How does a small helical protein hold on to a surface that is both greasy and charged? This site on a DUF6318 domain-containing protein from Aeromicrobium has aromatic and aliphatic side chains, spread over helices and strands, with glutamates and arginines close by. A binder has to cover the former while accommodating the latter.

Target: MGTTTGVTMIRRLATAMAVTSLLLAGCSSSPSEEKPSPTATDSPTDAPPTMPELALDDSPAGAEAFVRHWIGVFNASARHGNQEWLGATSSPDCSPCSSYAREFKRLAAEGKSPTSDIWTLREDQLETFEDQSRIAVRAAVDVREGASTNSYLFVFYVGEEGPRRMLDITMEPQ

Starting minibinder: SEEEERMIEYLRRRVEEALEEAEKIEDPKERREFLRRVRKELKKEAIKWGSAYVYLVFLLLIIQFSKYEGEED

Computed backbone of the complex, before any changes:
Amino acid sequence: MGTTTGVTMIRRLATAMAVTSLLLAGCSSSPSEEKPSPTATDSPTDAPPTMPELALDDSPAGAEAFVRHWIGVFNASARHGNQEWLGATSSPDCSPCSSYAREFKRLAAEGKSPTSDIWTLREDQLETFEDQSRIAVRAAVDVREGASTNSYLFVFYVGEEGPRRMLDITMEPQ
Amino acid sequence: SEEEERMIEYLRRRVEEALEEAEKIEDPKERREFLRRVRKELKKEAIKWGSAYVYLVFLLLIIQFSKYEGEED
């Protein structure tokens, strides 16, 4: 790869030229009454949900906020076919998390991503507890199964260290 | 585990075969009912297999059925 030699001297010349052109014609290149500003700050659809500050708190409310955030990322990753968003909020050792991320990418490659949320958390039924020295959140989740929706009790194991990540997901018997 | 991954691949194949068969069914109501029967059968198989991991992945695989089961008449 050796194409880097000799380039540096050229930049010095370009800078000098820009300065000289400002003699006093000024009017047509006035720097400034107003900067062109792109007004466009509409969120692109390729931005993941932002983790709320509460989700970082070392408390039951913080763990529950993280689970809400993760489910939002799960649904957004599914709609956008983006395995990296879910992967960034999950431990590489979370097997269900990895499987979901791979399936979202596969569905998107086939043009089959869902167009609406597939998991919906029932907000009033979260319970945080400790299981084997891990923080766990038991939550009722409504899951779309074809034309119907069924509710399941999931247990979300939440990491305690930053960046916070989902460690595992299990399901209680029904 | 390797057994769990094999079961997941079996379920994926069954889902894909069902979707192919559903495409051959002309009547939308019959197509929906066919996929509902397959989903219920596969759910029983996944639950009986007894792995929470396999069942969670199964729930993801059947999302494809919602396009036909509940969309439009």

The binder has 73 residues and makes most of its contacts through its third helix. Every residue numbered 74 or higher below is the target's. All structures and binding outcomes here are computed, not measured.

## Mutant 1: L60→R + L61→Y + G70→A

Binder L60 rests against target Y100, E103 and F104, while L61 grazes E103 and G70 makes no lasting contact. The mutant is predicted to grip far less firmly than the starting design. It has no reliable docked position, possibly because arginine brings a charge in among aromatic rings.

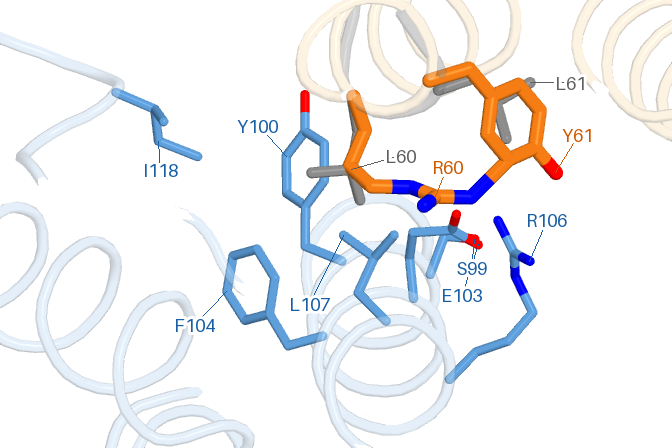
L60→R + L61→Y overlaid on the earlier pose near Y100, E103 and F104, with old side chains gray, new ones orange and target residues blue. The close-ups each come from a single predicted structure, whose polar contacts are dashed; a bond that most other predictions lack is treated as absent in the text.

## Mutant 2: R36→E + L56→Q

R36 only brushes A147. L56 lies against F154 and I169, and has a backbone hydrogen bond with Y100. In the model, the binder now binds much less readily and finds no dependable pose. A polar amide probably suits leucine's oily surroundings poorly, though the charge reversal could contribute.

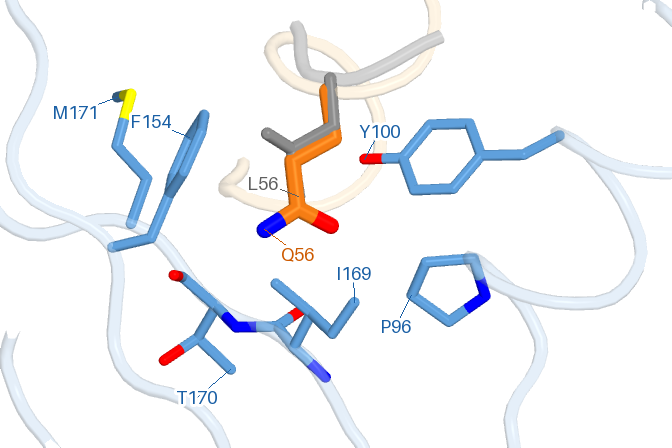
L56→Q near Y100, F154 and I169.

## Mutant 3: A52→R + Y55→G + E69→M

A52 skims M171, Y55 touches M171 and hydrogen-bonds to Y152, and E69 meets G146 and A147. Predicted binding is about as strong as the starting design's, so the start is kept. The binder shifts, G55 hardly reaches M171, and M69 retains only G146. New contacts from R52 to T170 and M171 may offset the missing ring.

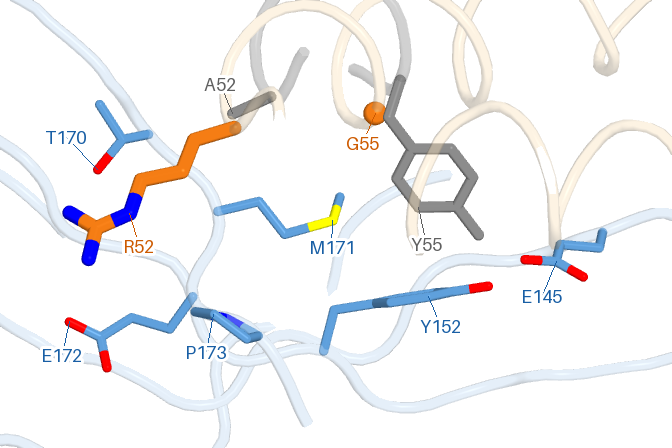
A52→R + Y55→G near Y152, T170 and M171.

## Mutant 4: Y53→N + I63→L

Y53 covers S95, P96 and S99, hydrogen-bonding to the last, and I63 touches I118. Think of this pair as a predicted upgrade, and both mutations carry forward. N53 keeps only S95 and P96, while L63 adds R144. Leucine's extra contact and greater liking for helices may help, but neither mutation is tested alone.

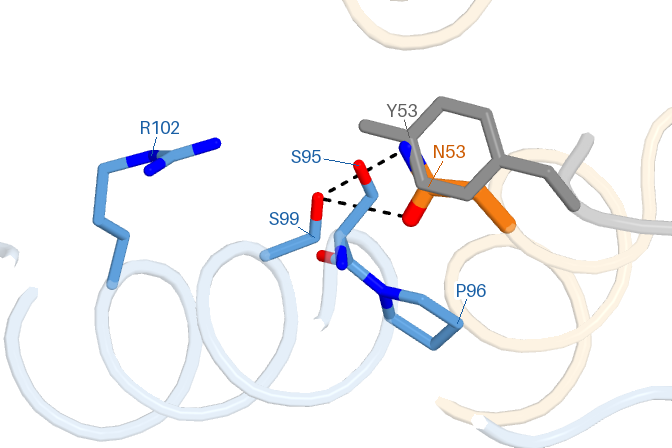
Y53→N near S95, P96 and S99.

## Mutant 5: K43→R + N53→H + L63→F

K43 forms a salt bridge with E145 and a hydrogen bond with Y152. N53 sits on S95 and P96, and L63 on I118 and R144. The result is a far firmer predicted grip, and all three mutations join the best design so far.

R43 repeats lysine's interactions. H53 adds hydrogen bonds to S99 and the S95 backbone, and F63 extends to P114. The two rings are the likely contributors, one matching a polar patch and the other covering more nonpolar surface.

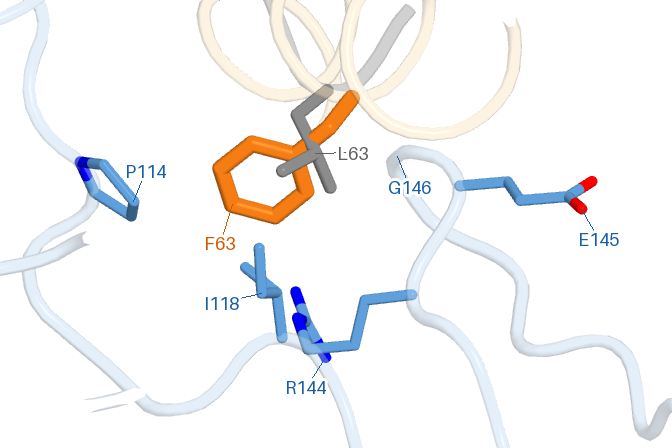
L63→F near P114, I118 and R144.

## Mutant 6: R39→K + H53→V

R39 is in glancing contact with E145, and H53 holds its two hydrogen bonds. The binder is now expected to bind much less readily. K39 gains hydrogen bonds to S148 and the E145 backbone, but V53, though still against S95 and P96, cannot replace histidine's. That loss plausibly outweighs the gain.

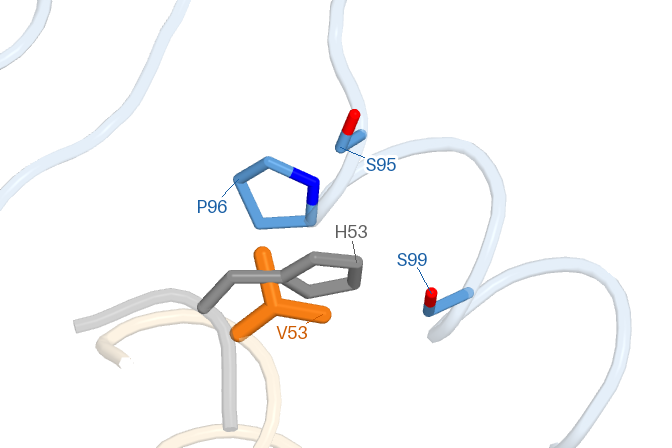
H53→V near S95, P96 and S99.

## Mutant 7: E5→Q + L56→F + L60→V

E5 pairs with R102. L56 nestles among P96, Y100, W119, F154, I169 and M171, and L60 meets Y100, E103, F104 and L107. Modelled binding is far weaker than for the best design so far, with no convincing pose. Phenylalanine may crowd an enclosed spot, although the removed charge and valine's poor fit to helices are also suspects.

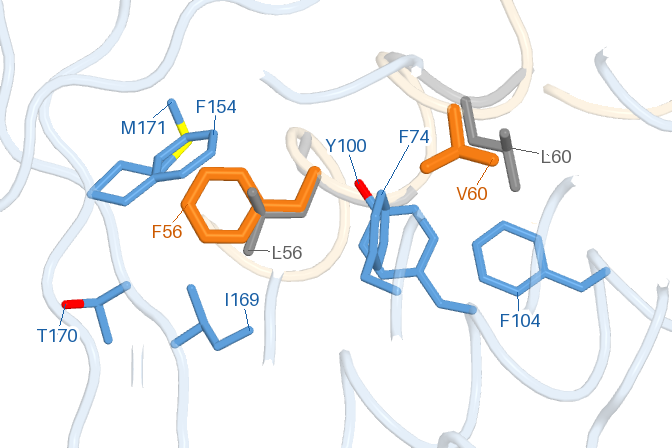
L56→F + L60→V overlaid on the earlier pose near Y100, F104, F154 and I169.

## Mutant 8: R12→E + H53→R

R12 forms a salt bridge with E103 and lies against the like-charged R106, while H53 bonds to S95 and S99. This is a large predicted downgrade, and the complex no longer models reliably. Glutamate would face a like charge in E103, and arginine may be too long to copy histidine's bonds.

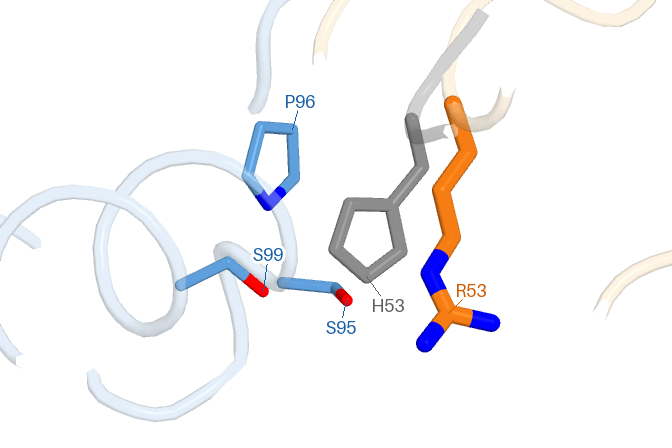
H53→R near S95, P96 and S99.

## Mutant 9: Y55→F + L60→S

Y55 hydrogen-bonds to Y152 and touches M171, and L60 spans Y100, E103, F104 and L107. The computed grip is about as firm as before, and neither mutation is kept. F55 retains the packing without the hydrogen bond. S60 contacts F74, Y100 and F104, and A52 and L56 pick up T170. Small adjustments seem to compensate, so position 60 need not be large and hydrophobic.

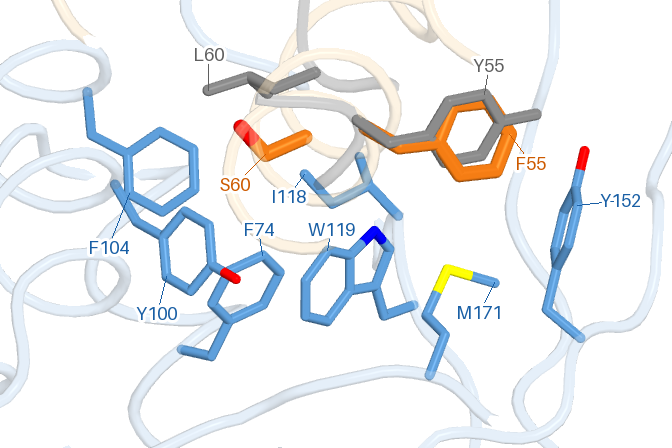
L60→S + Y55→F near F74, Y100, F104 and Y152.

## Mutant 10: R12→Q + I62→S

R12 pairs with E103, and I62 leans on E145. The binder is predicted to bind less readily. Q12 trades the salt bridge for a hydrogen bond, S62 only skims E145 and G146, and L56 loses packing against Y100 and W119. Weaker contacts on both flanks may loosen the middle.

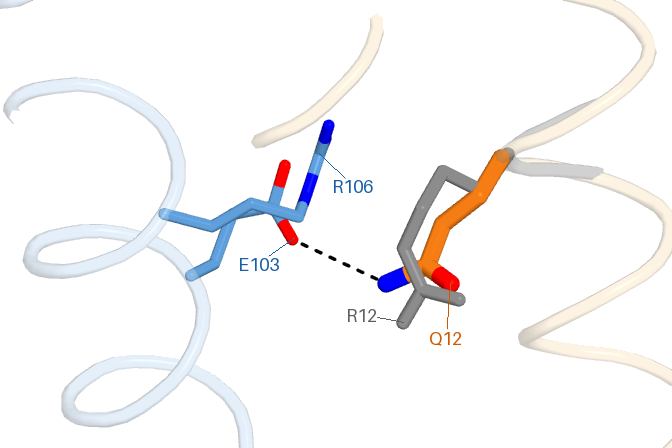
R12→Q near E103 and R106, with the old binder overlaid on the new pose.

## Mutant 11: R39→K + L61→V

R39 and L61 just reach E145 and E103, respectively. Predicted binding is weaker than for the best design so far. K39 gains a hydrogen bond to the E145 backbone, while V61 has no lasting contact. These small differences don't explain the drop.

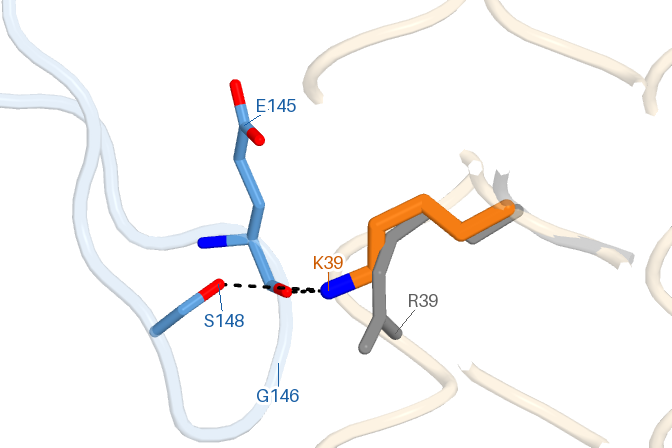
R39→K near E145, G146 and S148.

## Mutant 12: H53→Q + L60→K

H53 bonds to S95 and S99, and L60 lies beside Y100 and F104. The model makes this a major downgrade, with no trustworthy pose. Burying lysine's charge could be costly, and flexible glutamine may be a poor substitute for a ring.

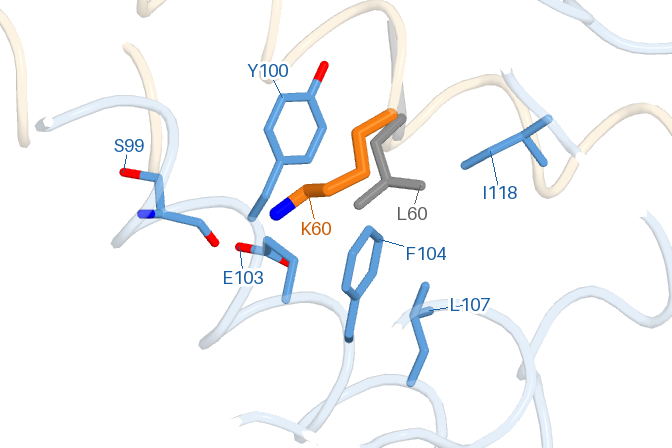
L60→K overlaid on the earlier pose near Y100, E103 and F104.

## Mutant 13: I8→L + H53→Y + F63→R

I8 brushes S99 and E103, H53 occupies the serine patch, and F63 covers P114, I118 and R144. The predicted grip is far less firm, and no clear docking emerges. Arginine would put a positive charge near R144, and tyrosine may not reproduce histidine's bonds.

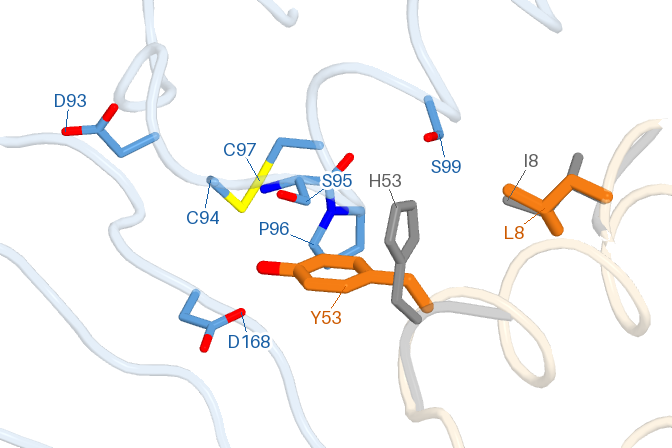
H53→Y + I8→L overlaid on the earlier pose near S95, P96 and S99.

## Mutant 14: H53→Y + F63→L

H53 hydrogen-bonds to S95 and S99, and F63 reaches from P114 to I118 and R144. Both revert to residues seen earlier, and the binder is computed to bind much less readily. Y53 makes neither hydrogen bond, L63 touches only I118, and the salt bridge from E5 to R102 disappears. This supports histidine and phenylalanine as a pair without separating their contributions.

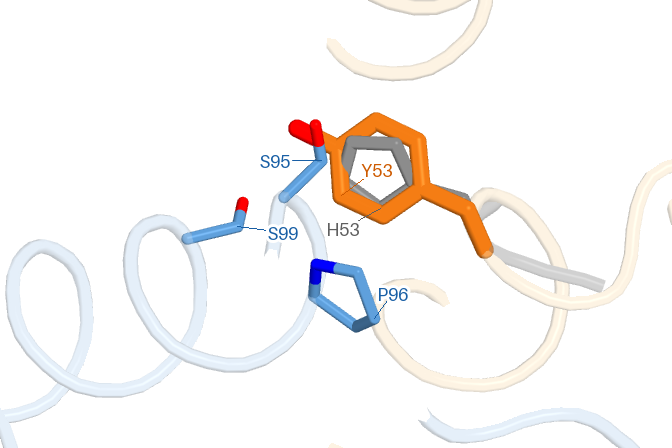
H53→Y near S95, P96 and S99.

## Mutant 15: R43→K + L60→M

R43 engages E145 and Y152, and L60 contacts Y100, E103, F104 and L107. This binder is predicted to bind more strongly, and becomes the best design so far. K43 keeps both interactions. M60 trades L107 for F74, and L59 gains a backbone hydrogen bond with W119, although Y55 loses its bond to Y152. Flexible, uncharged methionine may fit better among the rings, but lysine could share the credit.

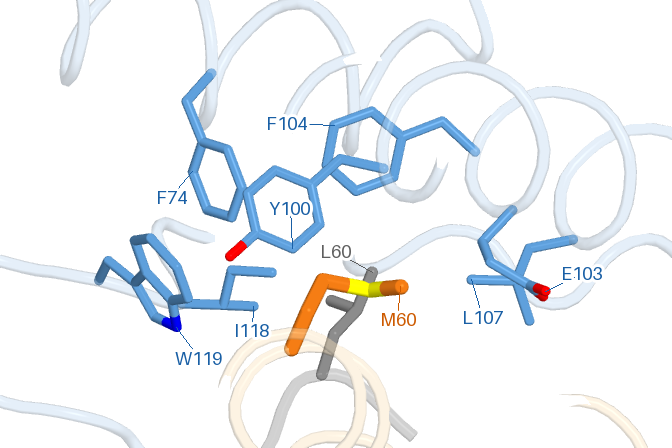
L60→M near F74, Y100 and F104, with the old binder overlaid on the new pose.

## Mutant 16: E26→L + L59→V + M60→R

E26 sits in a loop without steady target contact. L59 touches V143, Y152, F154 and M171, and M60 lies among F74, Y100 and F104. Count this as a steep predicted downgrade, with no settled pose. Charge at 60 is again a suspect, and the shorter valine may leave a gap.

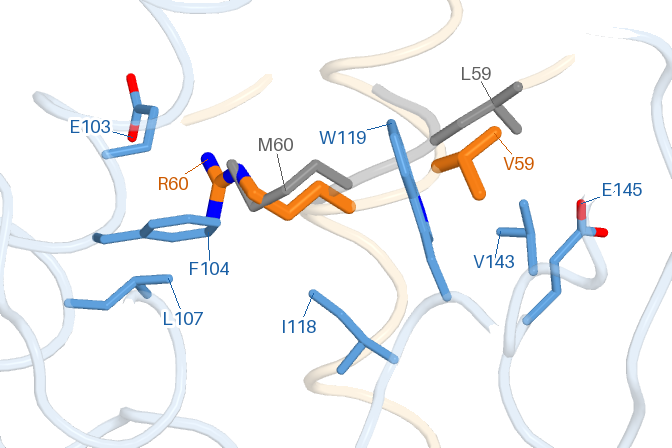
M60→R + L59→V overlaid on the earlier pose near F104, W119 and V143.

## Mutant 17: E16→K + R39→K + L61→T

E16 lies near the like-charged E110, R39 hydrogen-bonds to the E145 backbone, and L61 rests on E103. The expected grip is far less firm. K16 finds no steady partner, K39 and T61 keep only faint contacts, and the binder shifts, losing the backbone hydrogen bonds at L56 and L59. Changes at the rim may have unseated the central helix.

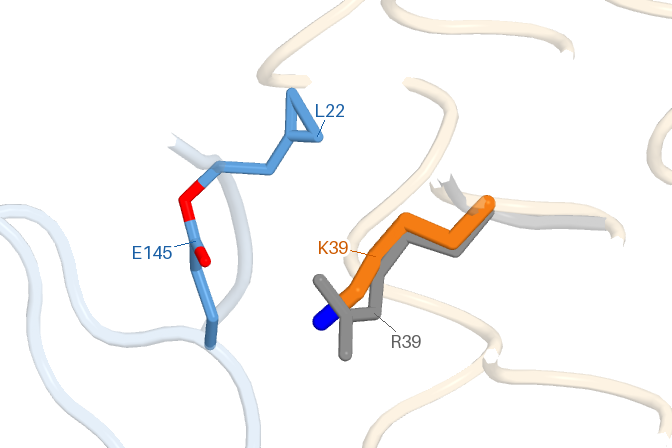
R39→K near target E145, with the old binder overlaid on the new pose.

## What this target wants

The best design overall is mutant 15, with a confidently modelled interface and far better predicted binding than the start. Its net changes are Y53→H + L60→M + I63→F.

Final sequence: SEEEERMIEYLRRRVEEALEEAEKIEDPKERREFLRRVRKELKKEAIKWGSAHVYLVFLMLIFQFSKYEGEED

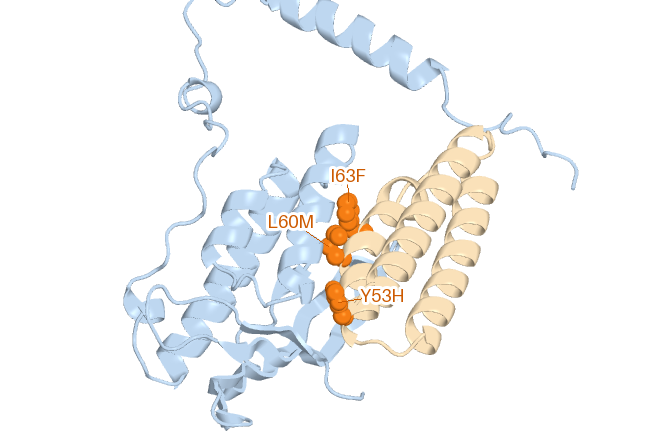
The final complex, with the target pale blue, the binder pale orange and side chains that differ from the start as orange spheres.

The predictions favor a mostly nonpolar face on the third helix: leucines at 56 and 59 against the target's strands, methionine at 60 among F74, Y100 and F104, and phenylalanine at 63 over P114 and I118. Beside that face, they favor histidine at 53, hydrogen-bonding to S95 and S99. Around the rim, the best design pairs binder E5 with R102, R12 with E103, and K43 with E145. Position 55 appears more forgiving.

The predictions argue against positive charge at 60 or 63, glutamine or phenylalanine at 56, and replacing H53 or R12. Lysine at 39 and substitutions at 61 also appear only in poorer mutants. Every mutant combines several changes, so each preference remains an inference.